The starting design was a 124-residue nanobody modelled against a DUF6455 family protein from Bosea. The structures and outcomes reported here were computed with a structural model and, although plausible, have not been confirmed by measurement.

Target sequence: MFKRVQRQAGLFREMIERGCVDPGAAAKEDRGSAFAVAARLCLQCPHASACRNWLDSGVPGPAPGFCQNAAYLDHVSSISKAMIP

Starting nanobody: DVQLVESGGGLVQPGGSLRLSCAYSGSSFTVLAVDWYRQAPGKERELVAGILIGEGNYADSTNYADSVKGRFTISRDSAKNTVYLQMNSLKPEDTAVYYCNALAIVGGYLDNYWGQGTQVTVSS

Predicted complex (target, then binder):
């Protein structure tokens, strides 16, 4: 569990970077609570290997169906792009 | 930002008990998990115990290194932003500097934050 939690945190960070998510936008939405929920979901996610493979593939597009955060990542990525001049 | 302060270390005889505290404070932060590590002289830092902090109706999830199971208990007080490590039946082999690590969100970033450590010495 200890090493798993740190590994899952790394996957979450990579997914956030891949989505070009602006930290300020993520911190403001629901006063940061939505971002925190998404992080917790990744910390407990049983699909770490599939997530790792998807991130490594470089295939463009939304997160796969196994990802509990697929809709959230798509949403916050869209908000972040709209904030870029 | 988030700051962690460990306390509760000291000198204790074999078989004794200590309770360590990891108090976290700062502005605009959310702590998701807290781990206790320890490092004895000449050895590598090792994980001792961890707590994944539950939210809402979700319970906390705890885990322990095999060497401390049944003797150490990790817990938290949500009202005080503090995680505790209750150490019972202490052995000379438990002598180390104990560090807490928080996995926390600050300003839309998820990072690890470390305390400065507290010395635990178990000796006759």

Residues are numbered sequentially along each chain, not by an antibody scheme. The nanobody sat on a largely helical surface. Its CDR3 supplied much of the nonpolar contact: L103 lay against target A9 and L43, I105 against F35 and A36, Y109 against P23, and L110 against A9 and F12. Binder L110 also made a backbone hydrogen bond to target R13, and binder N112 hydrogen-bonded to target Q6.

From CDR1, L32 met target R40 and L43. In CDR2, L52 touched target L43 and Q44, while target R40 formed a hydrogen bond with the I53 backbone and a salt bridge with E55. Framework residues L47 and N63 rested near the target's N-terminus. Each mutation was compared with the template, the best design up to that point.

## Trial 1: A33G

A33G scored about level with the template and was not kept. This CDR1 alanine had only grazed target V5, and glycine made no lasting contact. Binder L52 also lost touch with target L43. The methyl group apparently contributed little.

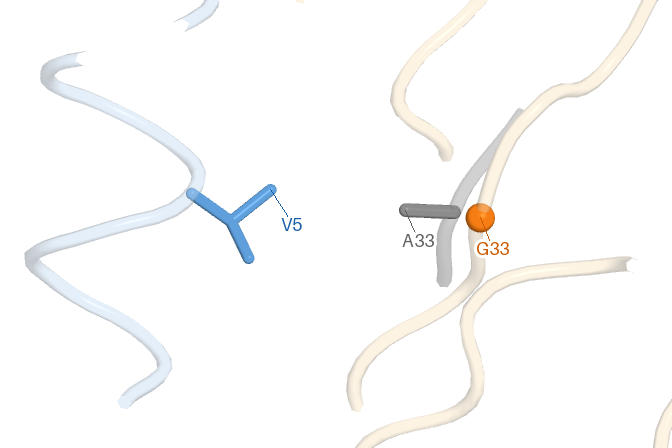
A33G near target V5, with the old side chain in gray, the new one in orange and target residues in blue. In every panel, a dashed line is a polar contact in that particular model; some don't hold up in repeat predictions, and the text doesn't count them.

## Trial 2: I105V

I105V came out ahead in the prediction and became the template. Valine, one carbon smaller than isoleucine, preserved the CDR3 contacts with target F35 and A36. In CDR1, T30 now reached target A36 and L32 reached target A39, although binder L52 left target Q44. The compact, branched side chain may have let the neighbouring loop settle closer to the helix.

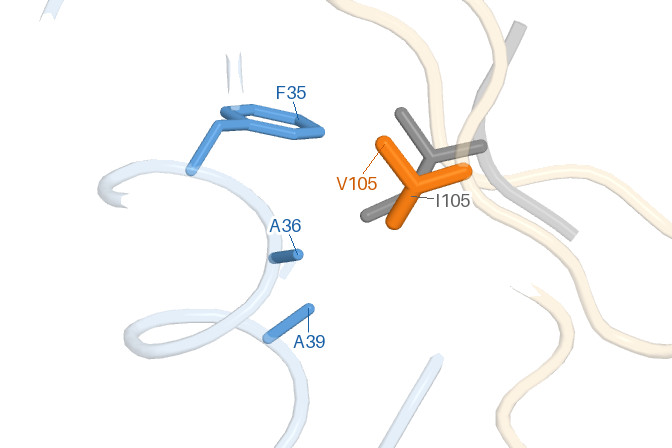
I105V with target F35, A36 and A39.

## Trial 3: E55S

E55S was predicted to be harmless but no improvement, so the template stood. Serine at this CDR2 position still touched target R40 but could not form the glutamate's salt bridge. That charge pair seemed dispensable, as is often the case when water competes for both partners.

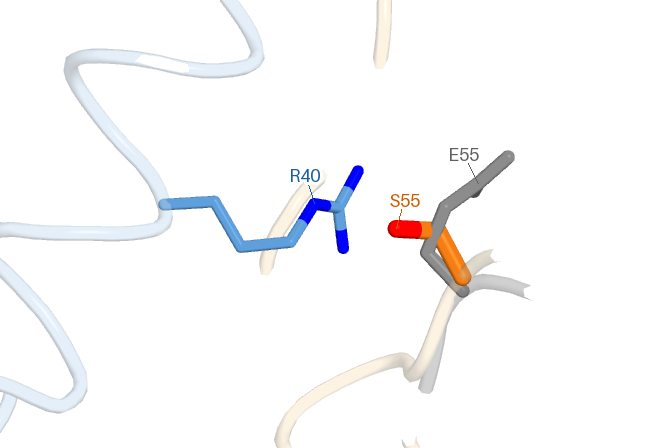
E55S beside target R40.

## Trial 4: V105M

V105M scored far below the template. Methionine retained target F35 but not A36, and the contacts of binder T30 with target A36 and binder L32 with target A39 disappeared. Binder Y58 gained a contact with target L41. A long, flexible side chain probably disturbed the close fit that valine allowed.

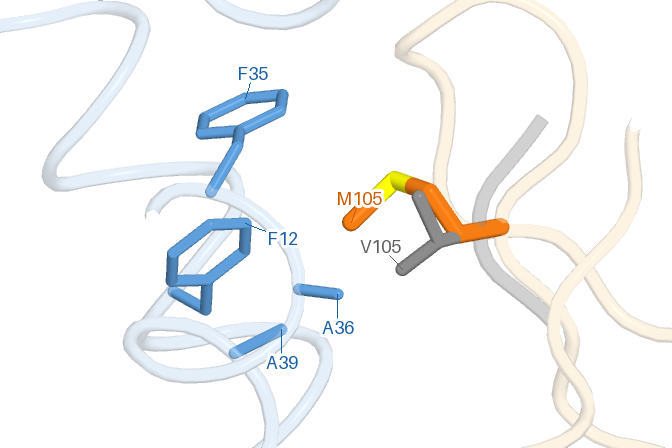
V105M with target F12, F35, A36 and A39.

## Trial 5: L32Y

L32Y was predicted to be very harmful. The CDR1 leucine had nestled against target A39 and L43, a nonpolar patch suited to an aliphatic side chain. With tyrosine, the model could not place the nanobody reliably. The ring may have been too bulky, but there were no dependable new contacts to check this against.

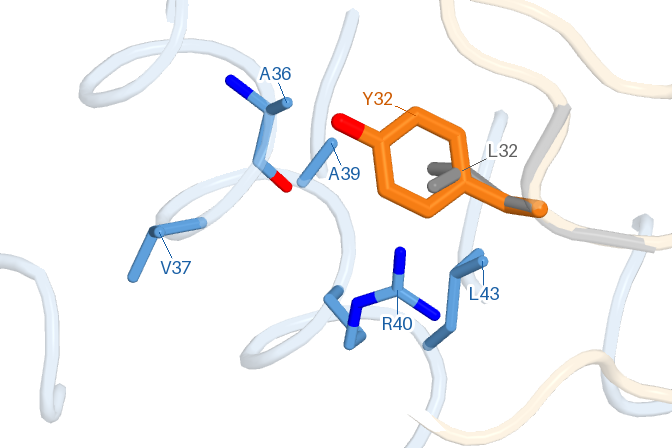
L32Y laid onto the template's pose, with target A36, A39, R40 and L43.

## Trial 6: L110F

L110F came out behind in the prediction. Phenylalanine kept the CDR3 leucine's contacts with target A9 and F12 and added A39, but the backbone hydrogen bond to target R13 was lost and the nanobody shifted. Binder L103 came away from target A9 and L43. New hydrogen bonds, from binder V31 to target R40 and binder Y37 to target M1, did not compensate. The ring seemed to fit only by displacing its surroundings.

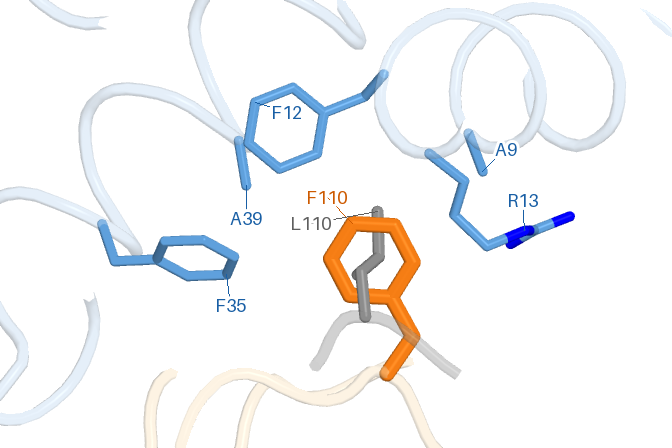
L110F with target A9, F12, R13, F35 and A39.

## Trial 7: G54D

With G54D, the design fell far behind in the prediction. This CDR2 glycine had lain at the margin of target R40, and the variant had no trustworthy binding pose. Although aspartate can pair with arginine, the loop may have needed glycine's small size or backbone freedom next to the I53 hydrogen bond.

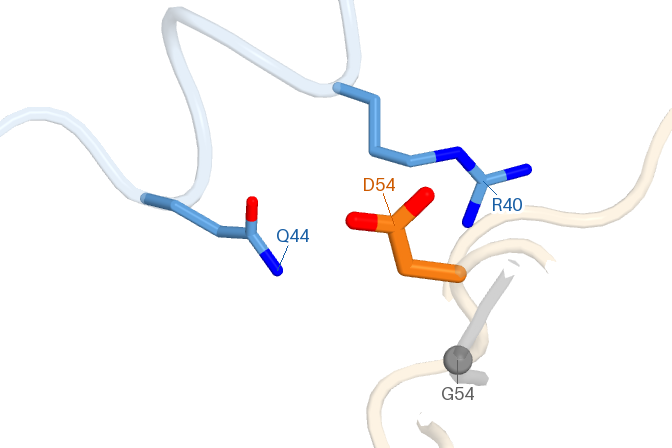
G54D laid onto the template's pose, with target R40 and Q44.

## Trial 8: G108F

G108F scored well below the template, by a large margin. The CDR3 glycine had skimmed target P23, A26, A27 and F35, and phenylalanine made fuller contact with all of them. The contacts alone did not explain the loss, though a side chain here might have strained the loop.

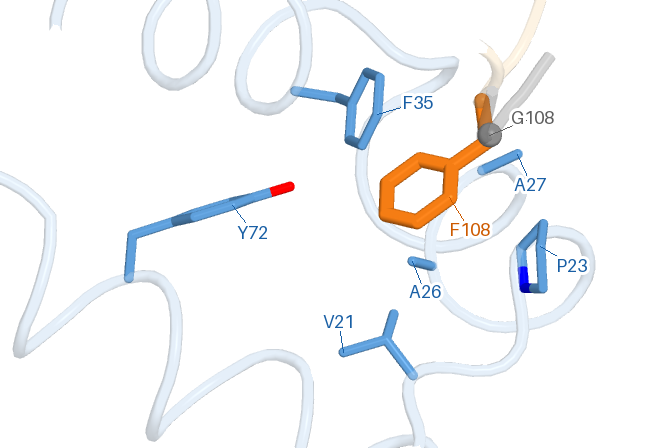
G108F with target P23, A26, A27 and F35.

## Trial 9: N112G

N112G was predicted to be helpful and was carried forward alongside I105V. Glycine gave up the CDR3 asparagine's hydrogen bond to target Q6 and made no persistent contact of its own. Binder Y37 gained a hydrogen bond to the target M1 backbone and binder L103 reached M1, while L103 left target A9 and binder N63 left M1. Added flexibility may have improved the seating against the target's N-terminus.

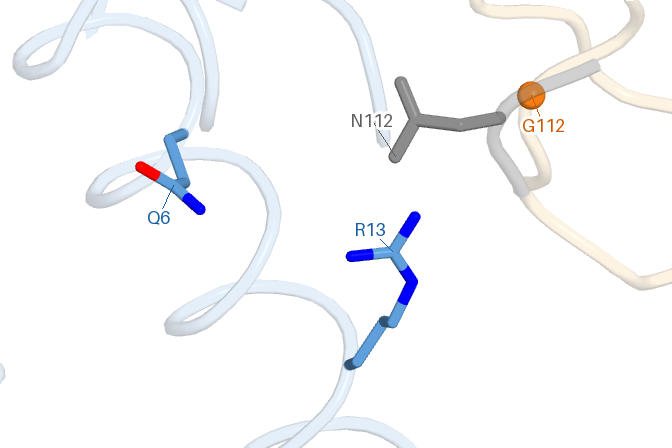
N112G with target Q6 and R13.

## Trial 10: T30Y

T30Y scored above the template and joined I105V and N112G. The CDR1 threonine had touched only target A36. Tyrosine kept that contact, extended along target R31, G32 and S33, and hydrogen-bonded to the R31 backbone, as binder S28 now did too. A broad ring with a polar tip probably suited this stretch, where small residues left the target backbone accessible.

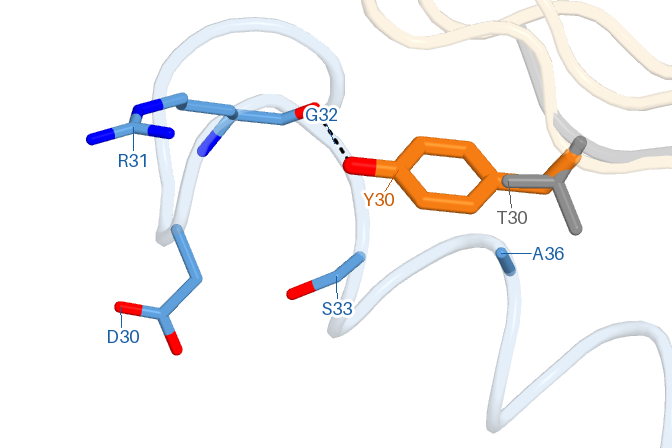
T30Y with target D30, R31, G32, S33 and A36.

## Trial 11: G108A

G108A came out behind in the prediction. Alanine turned glycine's glancing approach to target P23, A26, A27 and F35 into direct contact, and binder Y58 gained a hydrogen bond to target Q68. Since even a methyl group was unfavourable despite these additions, CDR3 may have depended on a backbone shape that glycine adopts most easily.

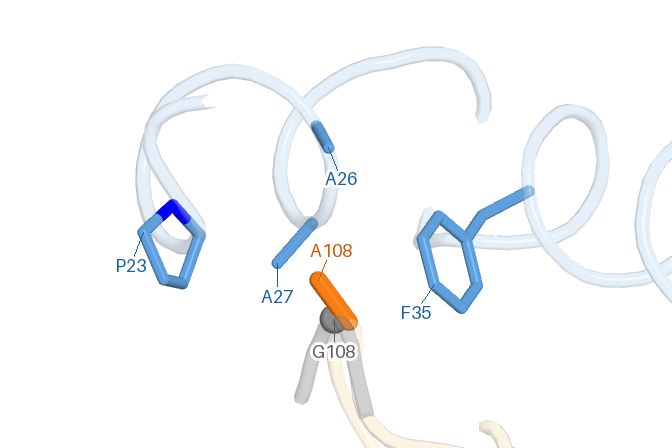
G108A with target P23, A26, A27 and F35.

## Trial 12: E55K

E55K made essentially no difference to the prediction and was not adopted. Lysine stayed against target R40, with the salt bridge gone and like charges now adjacent. Together with the serine result, this suggested that the charge at binder position 55 mattered little.

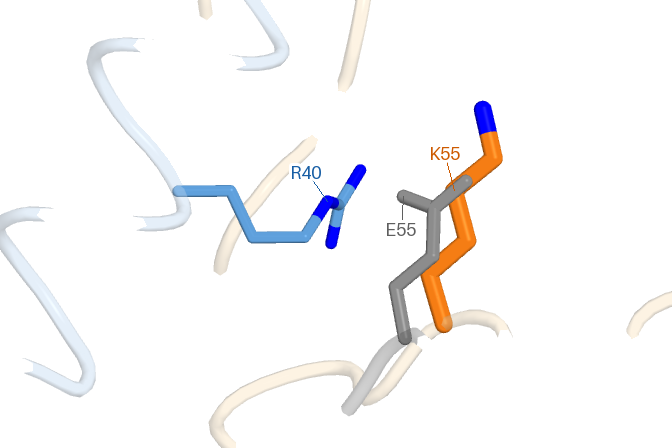
E55K beside target R40.

## Trial 13: V31Q

V31Q was predicted to be strongly harmful. The CDR1 valine had only brushed target R40. In the variant, the Q31 backbone hydrogen-bonded to R40, while the bond from binder I53 to that arginine vanished. Binder L52 lost target L43, binder L32 gained target A36, and the contacts around target M1 were rearranged. Trading the CDR2 hold on R40 for one from CDR1 may have unsettled the interface.

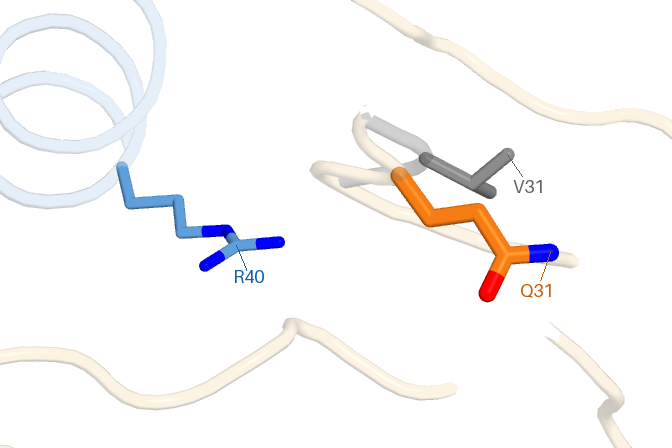
V31Q beside target R40.

## Trial 14: Y30I

Y30I scored below the template. Isoleucine reached only target A36, as threonine had. The tyrosine's contacts along target R31 to S33 were lost, as were the hydrogen bonds from binder positions 28 and 30 to the R31 backbone and the contact of binder L32 with target R40. Hydrophobicity alone apparently could not replace tyrosine's reach and hydroxyl group.

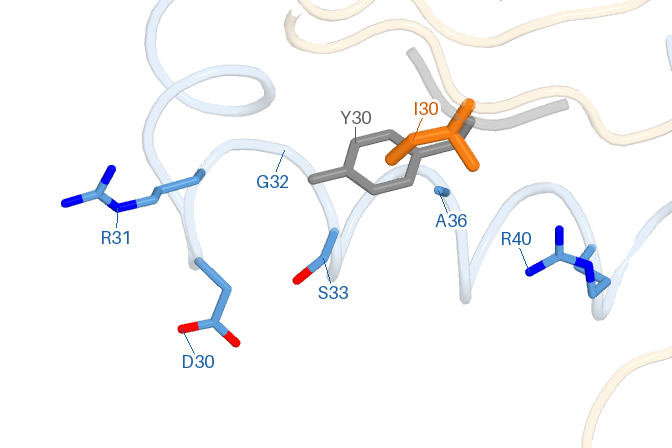
Y30I with target R31, G32, S33 and A36.

## Trial 15: I53L

I53L was predicted to be neutral, leaving the template unchanged. Leucine preserved the CDR2 hydrogen bond to target R40. Because that bond came from the binder's backbone, exchanging similar side chains would be expected to matter little.

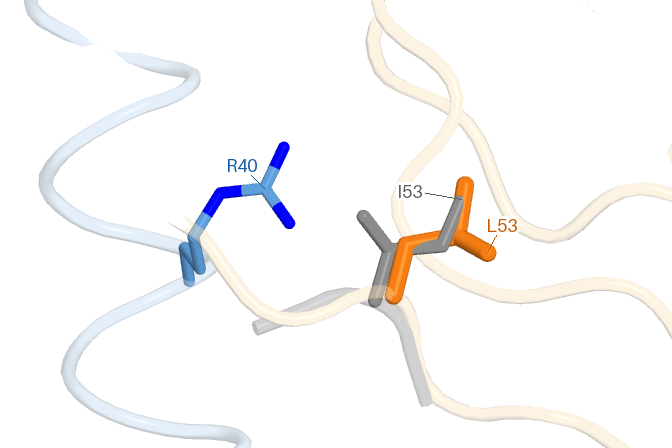
I53L beside target R40.

## Trial 16: G108Y

G108Y left the design behind in the prediction. Tyrosine lay against target P23, G24 and F35 but missed A26 and A27, which glycine had skimmed, and binder S28 lost its hydrogen bond to target R31. Small and aromatic replacements had now both fallen short, consistent with a need for glycine in this part of the loop.

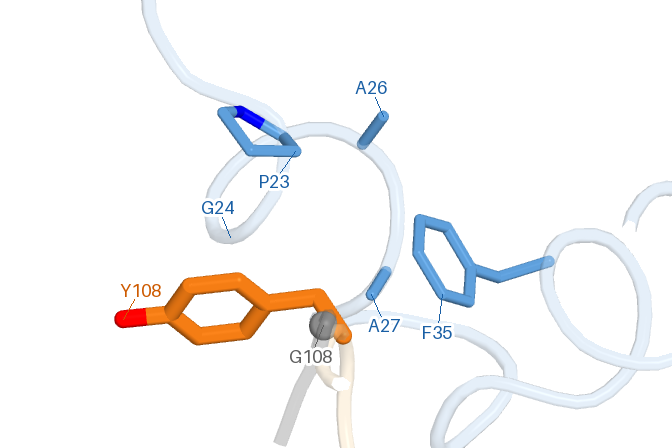
G108Y with target P23, G24, A26, A27 and F35.

## Trial 17: V105L

V105L was predicted to be harmful. Leucine still met target F35 and A36, but the hydrogen bonds from binder S28 to target R31 and binder I53 to target R40 were lost, along with the contact of binder L103 with target L43. Instead, the binder V31 backbone bonded to R40, and binder L52 touched target V5 and Q44. As valine had outperformed isoleucine, methionine and leucine, space here was probably limited.

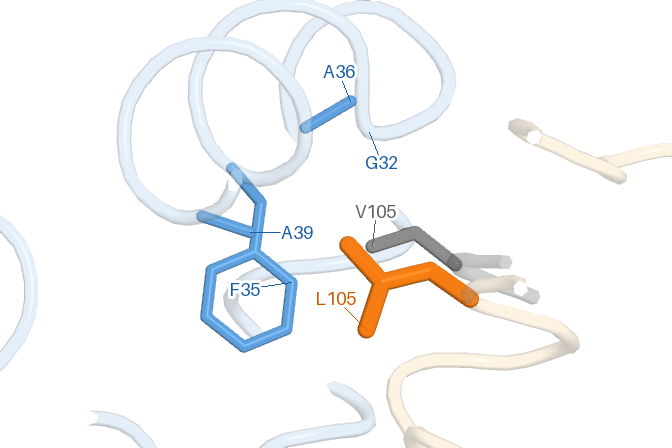
V105L with target G32, F35, A36 and A39.

## Trial 18: L110Y

L110Y came out far behind in the prediction. Like phenylalanine, tyrosine touched target A9, F12 and A39 and forfeited the backbone hydrogen bond to target R13. The surrounding gains and losses matched those of V105L, including the loss of the binder I53 bond to target R40. An aromatic ring again appeared too large, and a hydroxyl in this nonpolar site may have added to the cost.

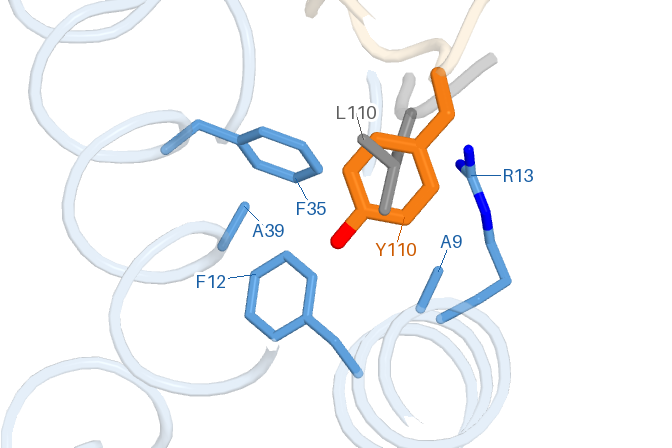
L110Y with target A9, F12, R13, F35 and A39.

## The final design and what the target favours

The best design was T30Y+I105V+N112G. It scored far above the starting nanobody, and its interface was predicted with confidence.

Final nanobody: DVQLVESGGGLVQPGGSLRLSCAYSGSSFYVLAVDWYRQAPGKERELVAGILIGEGNYADSTNYADSVKGRFTISRDSAKNTVYLQMNSLKPEDTAVYYCNALAVVGGYLDGYWGQGTQVTVSS

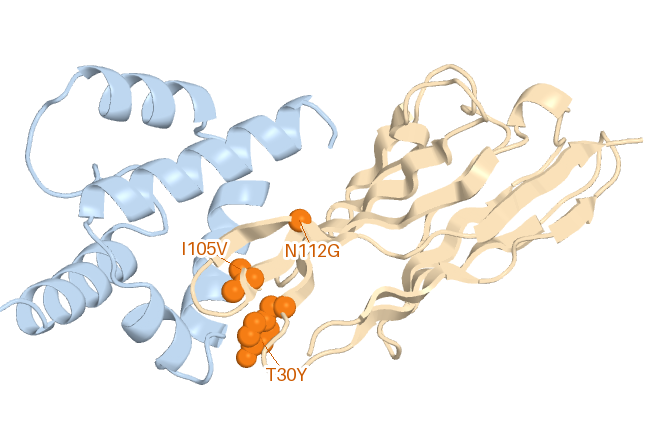
The whole final complex, with the target in pale blue, the binder in pale orange and the side chains that differ from the start as orange spheres.

The predictions favoured a close-fitting aliphatic core: valine at binder position 105 against target F35 and A36, leucine at 110 against target A9 and F12, and leucine at 32 against target A39, R40 and L43. Binder L52, L103 and Y109 and the framework contacts with target M1 and F2 supported this core, but those positions were not varied. Added bulk paid off at binder position 30, where tyrosine could cover target R31 to S33 and bond to the backbone.

The favoured polar contacts mostly involved a backbone partner: binder S28 and Y30 with target R31, binder Y37 with target M1, binder I53 with target R40, and binder L110 with target R13. By contrast, binder position 55 tolerated a negative, neutral or positive side chain, and glycine at 112 was preferred to a hydrogen-bonding asparagine.

The predictions also favoured keeping glycine at binder positions 54 and 108, and avoiding glutamine at 31, aromatic rings at 32 and 110, and side chains larger than valine at 105. On this target, extra contact was generally not worth a disturbance to the loops' fit or their backbone hydrogen bonds.